Nanobody mutations against an Entotheonella DUF6883 domain

A glutamine on one of the target's strands sits at the heart of this site, hydrogen bonded to three nanobody side chains at once. The target is a DUF6883 domain-containing protein from Entotheonella, possibly just one domain of it. All structures here are computed, so read every effect on binding as a prediction, not a measurement.

Target: MKLPEGEKAMIPEGKLRNYCLNESHPRGRNKARVFRRALGVTADNPQLLERLIRQSAVEGDAVVLRQDAYGIYYRVELEVEGLHQRERLRTLWIIRHDEEVPRLISAFIV

Starting nanobody: QVQLQESGGGLVQPGGSLRLSCAASGDLSNVVTVGWYRQAPGHQRELVAVKKNGFEAGYTESVKGRFTISRDNARKMVYLQMNSLKPEDTAVYYCNAVKRLGGGSGGLGRHYWGQGTQVTVSS

The two are predicted to dock like this:
């Protein structure tokens, strides 16, 4: 299964630089360090990660996780070529009940 | 405002099939998703399948490829076709609908539930 409307996926402003790739973030810093070590991606060069996240949204293997008052939550996985080995990129998305496109919640190497 | 009534549960052998039905009534305007949940003894209720209007159906990993949700809007019915049933599919199955709240609420929806139908997979 593919993420619905993945071609129109939205990455909230600042999500990559201030969270996914922020090695000083209180809750995300370890995942951000793995992005640097596994892919060579940092907050200074976020473009490769953005391309992989958009590829994940279109081509990745998706499952539904849950639904709540806000929307439907999806987990997507995509195999990607890392600096030293193949890596598994996991992206988490929400489609809100009043919206028609997925919004990125988080991304990390598993 | 939305009433849901499930039917079609029962006892089936492993590898068998069942089709669950859910009749919906009341004010169905602004229903944005329909879905099926299940609850086994000692477990929390979990999502199984969901269908948002205009979107492909979504499934959890445990049922993907075996279960199919469908909706007949003209008859106000929601279905769950369950194939290749396993003992771990044994649960009470609940029909669900989500109705969108009005006025730019940031995606809030109200959930409605049926009473449940028992599915037992055993030899």
């Amino acid at each position: 299964m593919k993420l619905p409307e993945g071609e129109k996926a939205m990455i909230p402003e600042g999500k990559l630089r201030n969270y996914c790739l922020n090695e000083s973030h209180p809750r995300g810093r370890n995942k951000a360090r793995v992005f640097r070590r596994a892919l060579g991606v940092t907050a200074d060069n976020p473009q490769l990660l953005e391309r992989l996240i958009r590829q994940s949204a279109v081509e990745g293997d998706a499952v539904v996780l849950r639904q709540d008052a806000y929307g439907i939550y999806y987990r997507v996985e995509l195999e990607v070529e890392g600096l030293h080995q193949r890596e598994r990129l996991r992206t988490l998305w929400i489609i809100r009940h009043d919206e028609e496109v997925p919004r990125l919640i988080s991304a990390f190497i598993v | 405002q939305v009433q849901l009534q499930e039917s079609g549960g029962g006892l089936v052998q492993p590898g068998g099939s069942l089709r669950l039905s859910c009749a919906a009534s009341g004010d169905l305007s602004n229903v944005v998703t329909v879905g099926w949940y299940r609850q086994a003894p000692g477990h929390q209720r979990e999502l199984v399948a969901v269908k948002k209007n205009g979107f492909e159906a979504g499934y959890t990993e445990s049922v993907k490829g075996r279960f199919t949700i469908s909706r007949d809007n003209a008859r106000k019915m929601v279905y769950l076709q369950m194939n290749s049933l396993k003992p771990e599919d044994t649960a009470v199955y609940y029909c669900n609908a989500v109705k969108r709240l009005g006025g730019g609420s940031g995606g809030l929806g109200r959930h409605y539930w049926g009473q449940g139908t028992q599915v037992t997979v055993s030899s």

Numbering runs sequentially along each chain, not by an antibody scheme. The glutamine is target Gln67, and its nanobody partners are Thr33, Tyr37 and Asn96. Each variant is built on, and compared with, the best nanobody so far, the working design.

1. Tyrosine in place of Gly58 and threonine in place of Tyr59, both in CDR2, strongly disfavor the complex in the calculations. The nanobody docks differently. Its Tyr58 lies against target Gln67, Asp68, Ala69 and His97, but the backbone hydrogen bond from position 59 to target Val64 is gone. The new contacts apparently cannot replace the original fit.

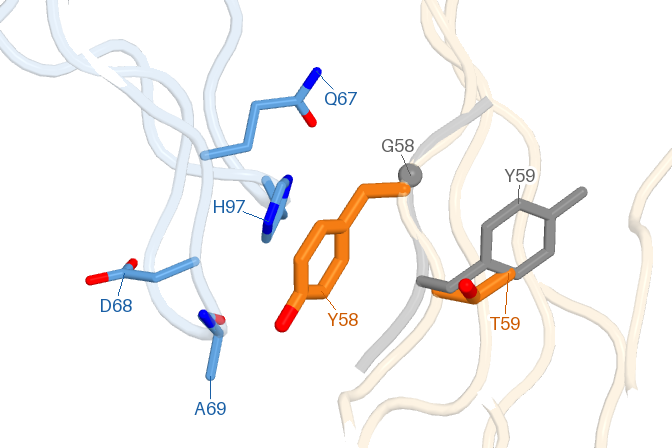
Tyr58 and Thr59 with target Gln67, Asp68, Ala69 and His97, the old binder overlaid on the new pose (old side chains gray, new orange, target blue). In every panel, a dashed line is a polar contact in that particular model; a bond that most other predictions lack is treated as absent in the text.

2. With tryptophan in place of Tyr59 and leucine in place of CDR3's Asn96, the nanobody is predicted to bind far less tightly. No reliable pose emerges. Leucine cannot make the side-chain hydrogen bond to target Gln67, a plausible cost, though the bulkier tryptophan may share the blame.

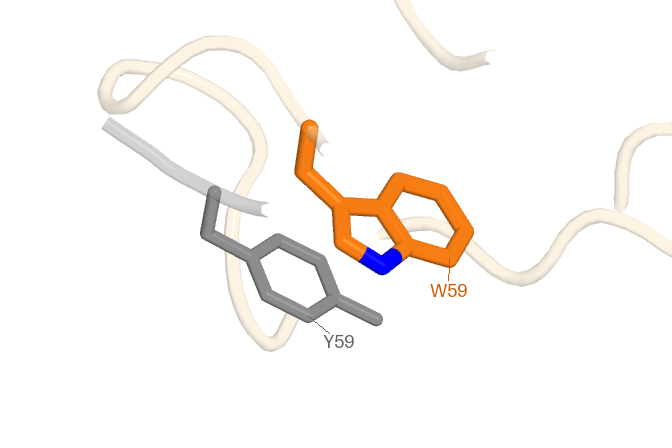
Tryptophan in place of Tyr59, with no target residue near enough to draw.

3. Alanine in place of Val98, histidine in place of Gly106 and asparagine in place of Gly107, all in CDR3, are a predicted step backward. Alanine loses valine's contact with target His97, His106 only grazes target Asp98, and position 107 drops its backbone hydrogen bond to that aspartate. Nanobody Asn96 also lets go of target Gln67.

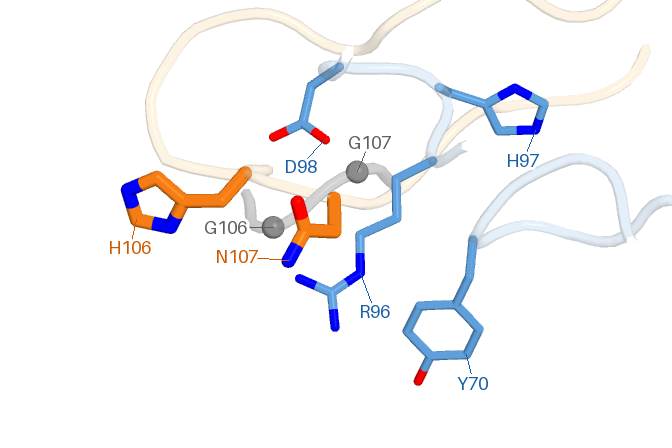
Asn107 and His106 with target Tyr70, Arg96, His97 and Asp98.

4. The modeled interaction suffers with phenylalanine in place of both Lys52 (CDR2) and Leu108 (CDR3). Lysine rests its carbon chain on target Ile72 and Ile95 while hydrogen bonding to the backbone of His97 and Glu99. The ring can do only the first job. Phe108 keeps target Tyr70 but loses Ala69, and the bond to target Gln67 from Asn96 goes again.

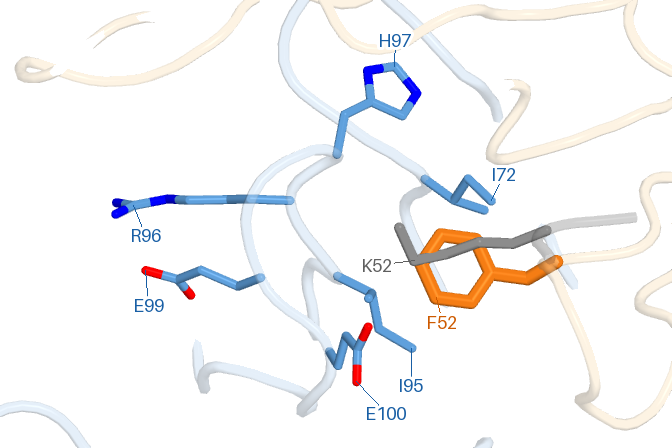
Phe52 with target Ile72, Ile95, Arg96, His97, Glu99 and Glu100.

5. Glutamate in place of Phe55, arginine in place of Gly58 and serine in place of Gly106 weigh heavily against binding in the calculations. The model finds no convincing arrangement. Phe55 normally covers target Pro4, Glu5, Ile95 and Glu100, so an acid there may be repelled, but the three mutations cannot be separated.

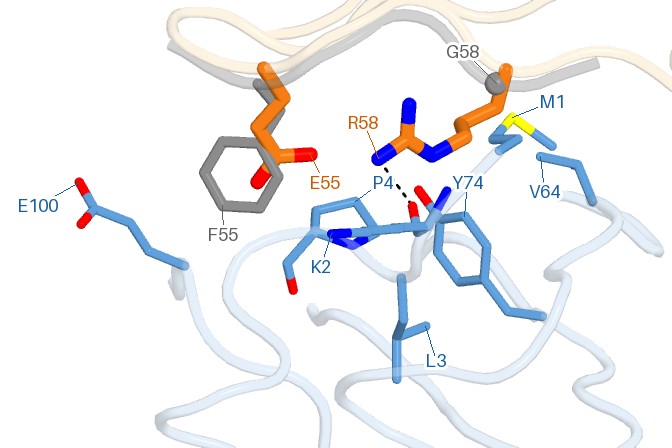
Glu55 and Arg58 with target Met1, Pro4, Val64, Tyr74 and Glu100.

6. A variant with leucine in place of CDR1's Thr33 and tyrosine in place of Gly107 is expected to bind much more weakly. Leucine touches target Gln67, Ile72 and His97 but gives up threonine's hydrogen bond to Gln67. Tyr107 keeps the backbone bond to target Asp98 and adds packing on Tyr70, so the missing polar bond is the likelier culprit.

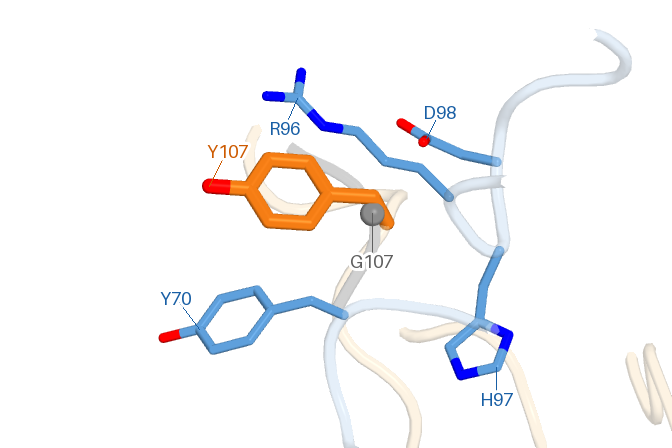
Tyr107 with target Tyr70, Arg96, His97 and Asp98.

7. Arginine in place of Thr33, with leucine in place of Gly107, is a large predicted regression. There is no dependable pose to inspect. Arginine can hydrogen bond, but may be too long for the space beside target Gln67.

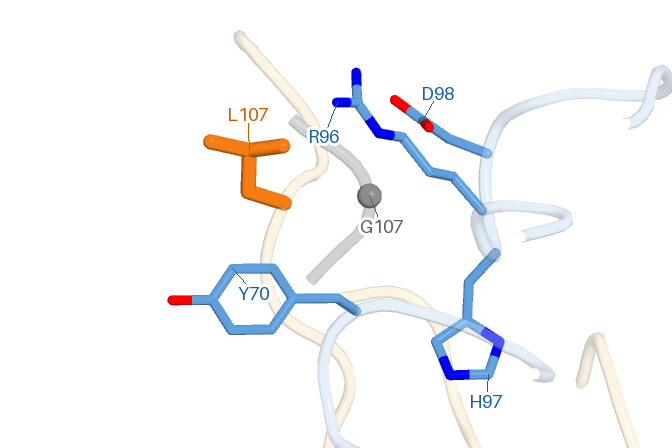
Leu107 overlaid on the earlier design's pose, with target Tyr70, Arg96, His97 and Asp98.

8. With lysine in place of Gly107 and valine in place of Leu108, the computed interaction benefits. Lysine trades glycine's backbone bond for packing against target Asp98, where a positive charge plausibly helps, although no salt bridge appears. The smaller valine releases target Ala69 but holds Tyr70. Both mutations enter the working design.

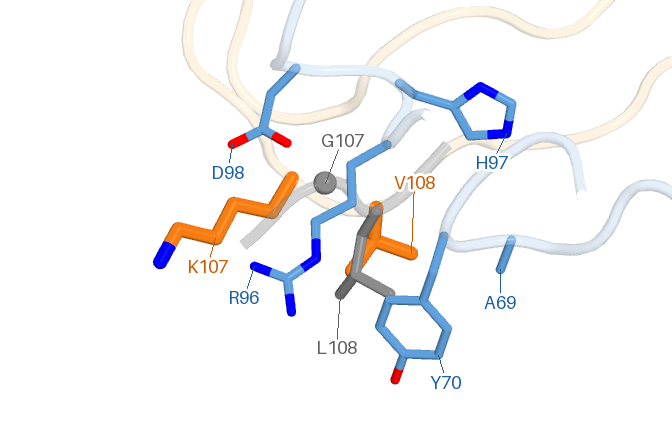
Lys107 and Val108 with target Ala69, Tyr70, Arg96, His97 and Asp98.

9. The calculations indicate that isoleucine in place of Glu56 (CDR2) and phenylalanine in place of His111 (CDR3) favor the complex. Glutamate hardly reaches the target, whereas isoleucine settles on its Pro4, Ile95 and Glu100, and neighboring Phe55 comes off Pro4 and Glu5. Phe111 loses histidine's hydrogen bond to the target Asp68 backbone but lies against both Gln67 and Asp68. The pair carries forward.

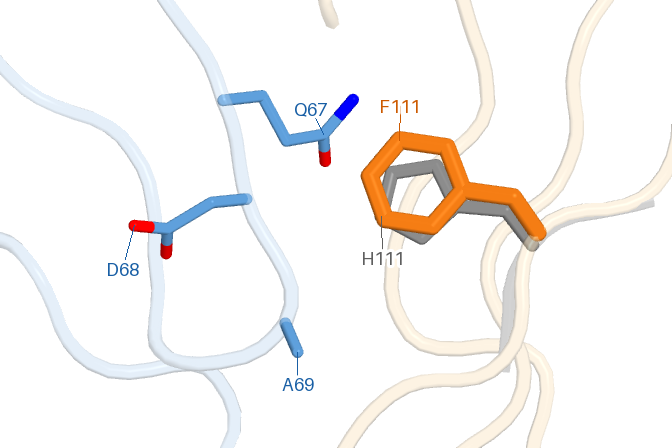
Phe111 with target Gln67, Asp68 and Ala69.

10. With threonine in place of Leu28 (CDR1), histidine in place of Phe55 and glutamate back in place of Ile56, predicted binding tightens. Phe55 has no steady contact by now, but histidine takes over target Pro4, Glu5, Ile95 and Glu100, and hydrogen bonds to both the backbone and side chain of Glu100. A polar ring seems to suit this partly greasy, partly acidic patch. Glu56 only brushes the target and position 28 stays clear of it. This becomes the working design.

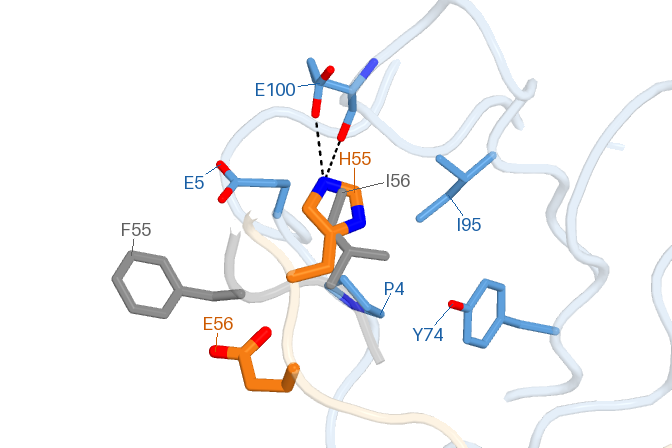
His55 and Glu56 with target Pro4, Glu5, Tyr74, Ile95 and Glu100.

11. Tryptophan in place of Gly58 plus leucine in place of CDR3's Gly109 is a major predicted setback. No trustworthy pose results. Gly58 sits near target Met1 and Val64, and Gly109 pairs backbone to backbone with target Ala69, so either bulky replacement could crowd the interface.

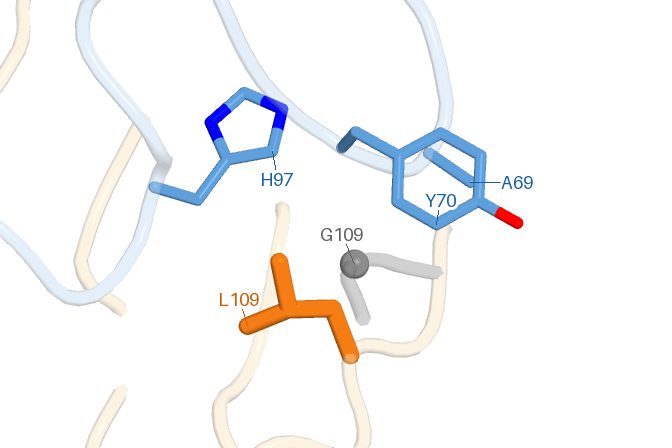
Leu109 with target Ala69, Tyr70 and His97.

12. The modeled interaction is essentially unaffected by arginine in place of Gly54 (CDR2), asparagine in place of Arg100 (CDR3) and valine in place of Gly109. Arg54 finds no lasting partner, and Asn100 keeps little of arginine's contact with target Asp98. Val109 exchanges the backbone bond for packing on target Ala69 and His97, while nanobody Asn53 gains a hydrogen bond to target Glu100. Gains and losses seem to cancel, and the working design stands.

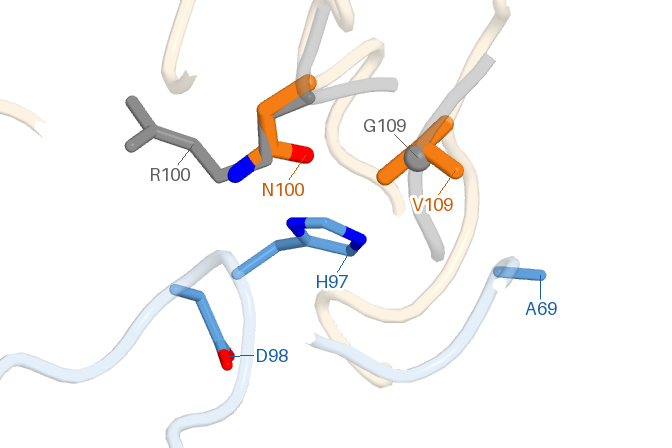
Val109 and Asn100 with target Ala69, His97 and Asp98.

13. Proline in place of Glu56 and serine in place of Gly106 come out about neutral in the calculations. Proline adds some packing on target Pro4, and serine, like glycine, just skims target Asp98. Both positions look peripheral here, and neither mutation is kept.

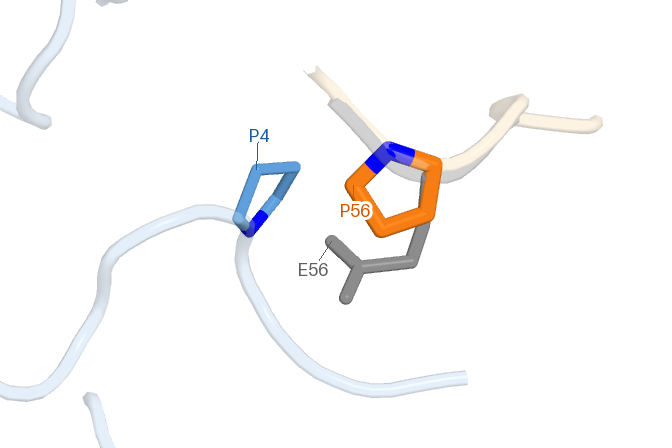
Pro56 with target Pro4.

14. With glutamine in place of Lys52, valine in place of Tyr59 and isoleucine in place of Val108, the complex is predicted to be far weaker. Glutamine keeps target Ile72 and bonds to Tyr74, but loses Ile95 and lysine's bonds to the backbone of Arg96, His97 and Glu99. Nanobody His55 slips off target Ile95 and Glu100, and Ile108 off Tyr70. Val59 retains the backbone bond to target Val64, which points suspicion toward the other two mutations.

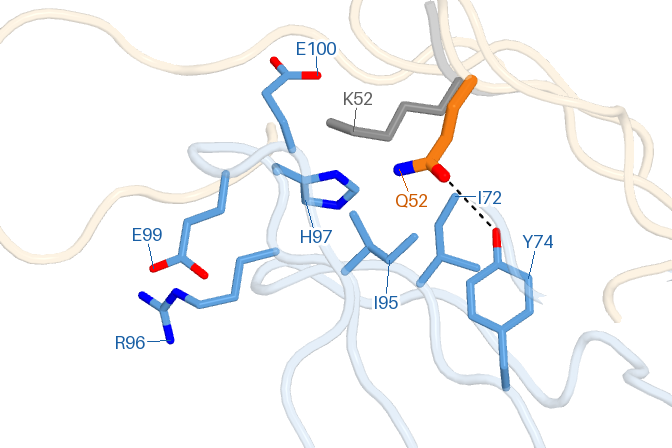
Gln52 with target Ile72, Tyr74, Ile95, Arg96, His97 and Glu99.

15. Tryptophan in place of Glu56 and alanine in place of Gly58 fall short of the working design in predicted binding. Tryptophan spreads over target Pro4, Ile72, Tyr74 and Ile95, and alanine meets target Met1, Val64 and Tyr74. With packing only gained, the contacts do not explain the decline.

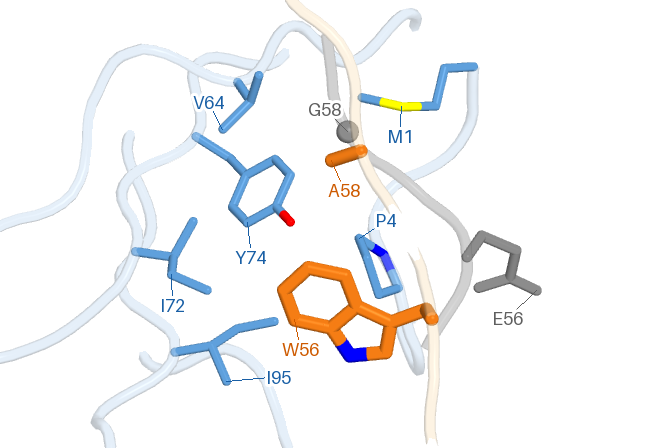
Trp56 and Ala58 with target Met1, Pro4, Val64, Ile72, Tyr74 and Ile95.

16. Predicted binding suffers with threonine in place of Ala57 (CDR2) and serine in place of Gly109. Serine still bonds to the target Ala69 backbone, now through its side chain, and threonine makes only glancing contacts. The trouble may lie in CDR2, where Val50 leaves target Val64, His55 leaves target Pro4 and Glu5, and Glu56 moves close to the like-charged Glu5.

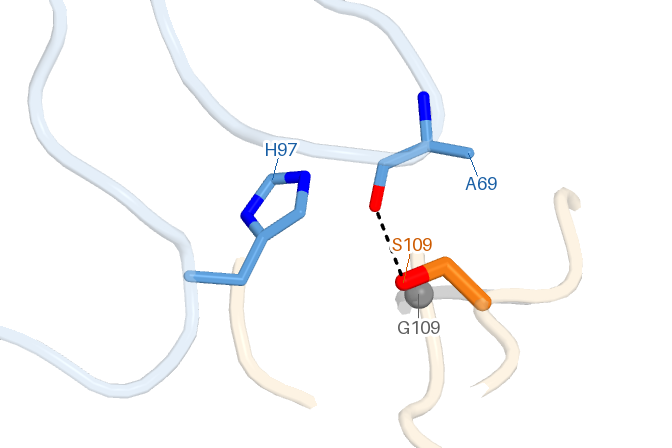
Ser109 with target Ala69 and His97.

The best design overall is variant 10, which differs from the start by Thr28, His55, Lys107, Val108 and Phe111. It is predicted to bind far better than the starting nanobody, with a confidently modeled interface.

Final nanobody: QVQLQESGGGLVQPGGSLRLSCAASGDTSNVVTVGWYRQAPGHQRELVAVKKNGHEAGYTESVKGRFTISRDNARKMVYLQMNSLKPEDTAVYYCNAVKRLGGGSGKVGRFYWGQGTQVTVSS

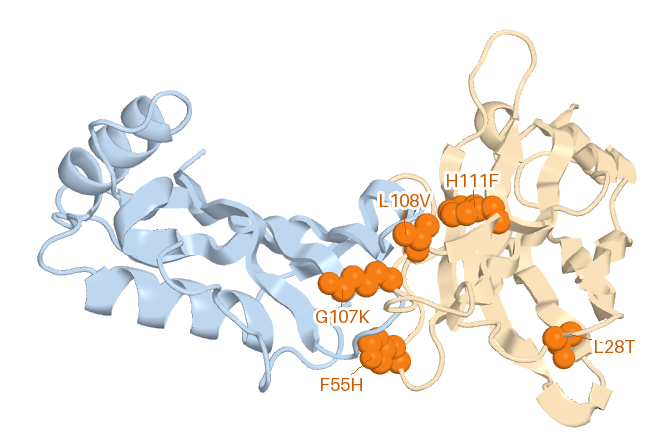
The final complex, target pale blue and nanobody pale orange, with side chains that differ from the start as orange spheres.

So what does this target want? Since the mutations come in groups, each preference is an inference. The predictions favor keeping the hydrogen bond donors and acceptors Thr33, Tyr37 and Asn96 around target Gln67, with Phe111 alongside. They favor lysine at 52, packing on target Ile72 and Ile95 while bonding to the loop backbone beyond, and histidine at 55 facing target Glu100. In CDR3, they favor lysine at 107 against target Asp98 and a compact valine at 108 on Tyr70. The final model also keeps Tyr59's backbone bond to target Val64, and framework salt bridges from Glu61 and Lys64 to target Arg75 and Asp61 respectively.

The predictions argue against trading those polar anchors for hydrophobic bulk, or putting an acid at 55. Every variant that replaces Gly58 or Tyr59 fares worse, while positions 56 and 106 accept some changes. Extra packing alone is no assurance of better predicted binding.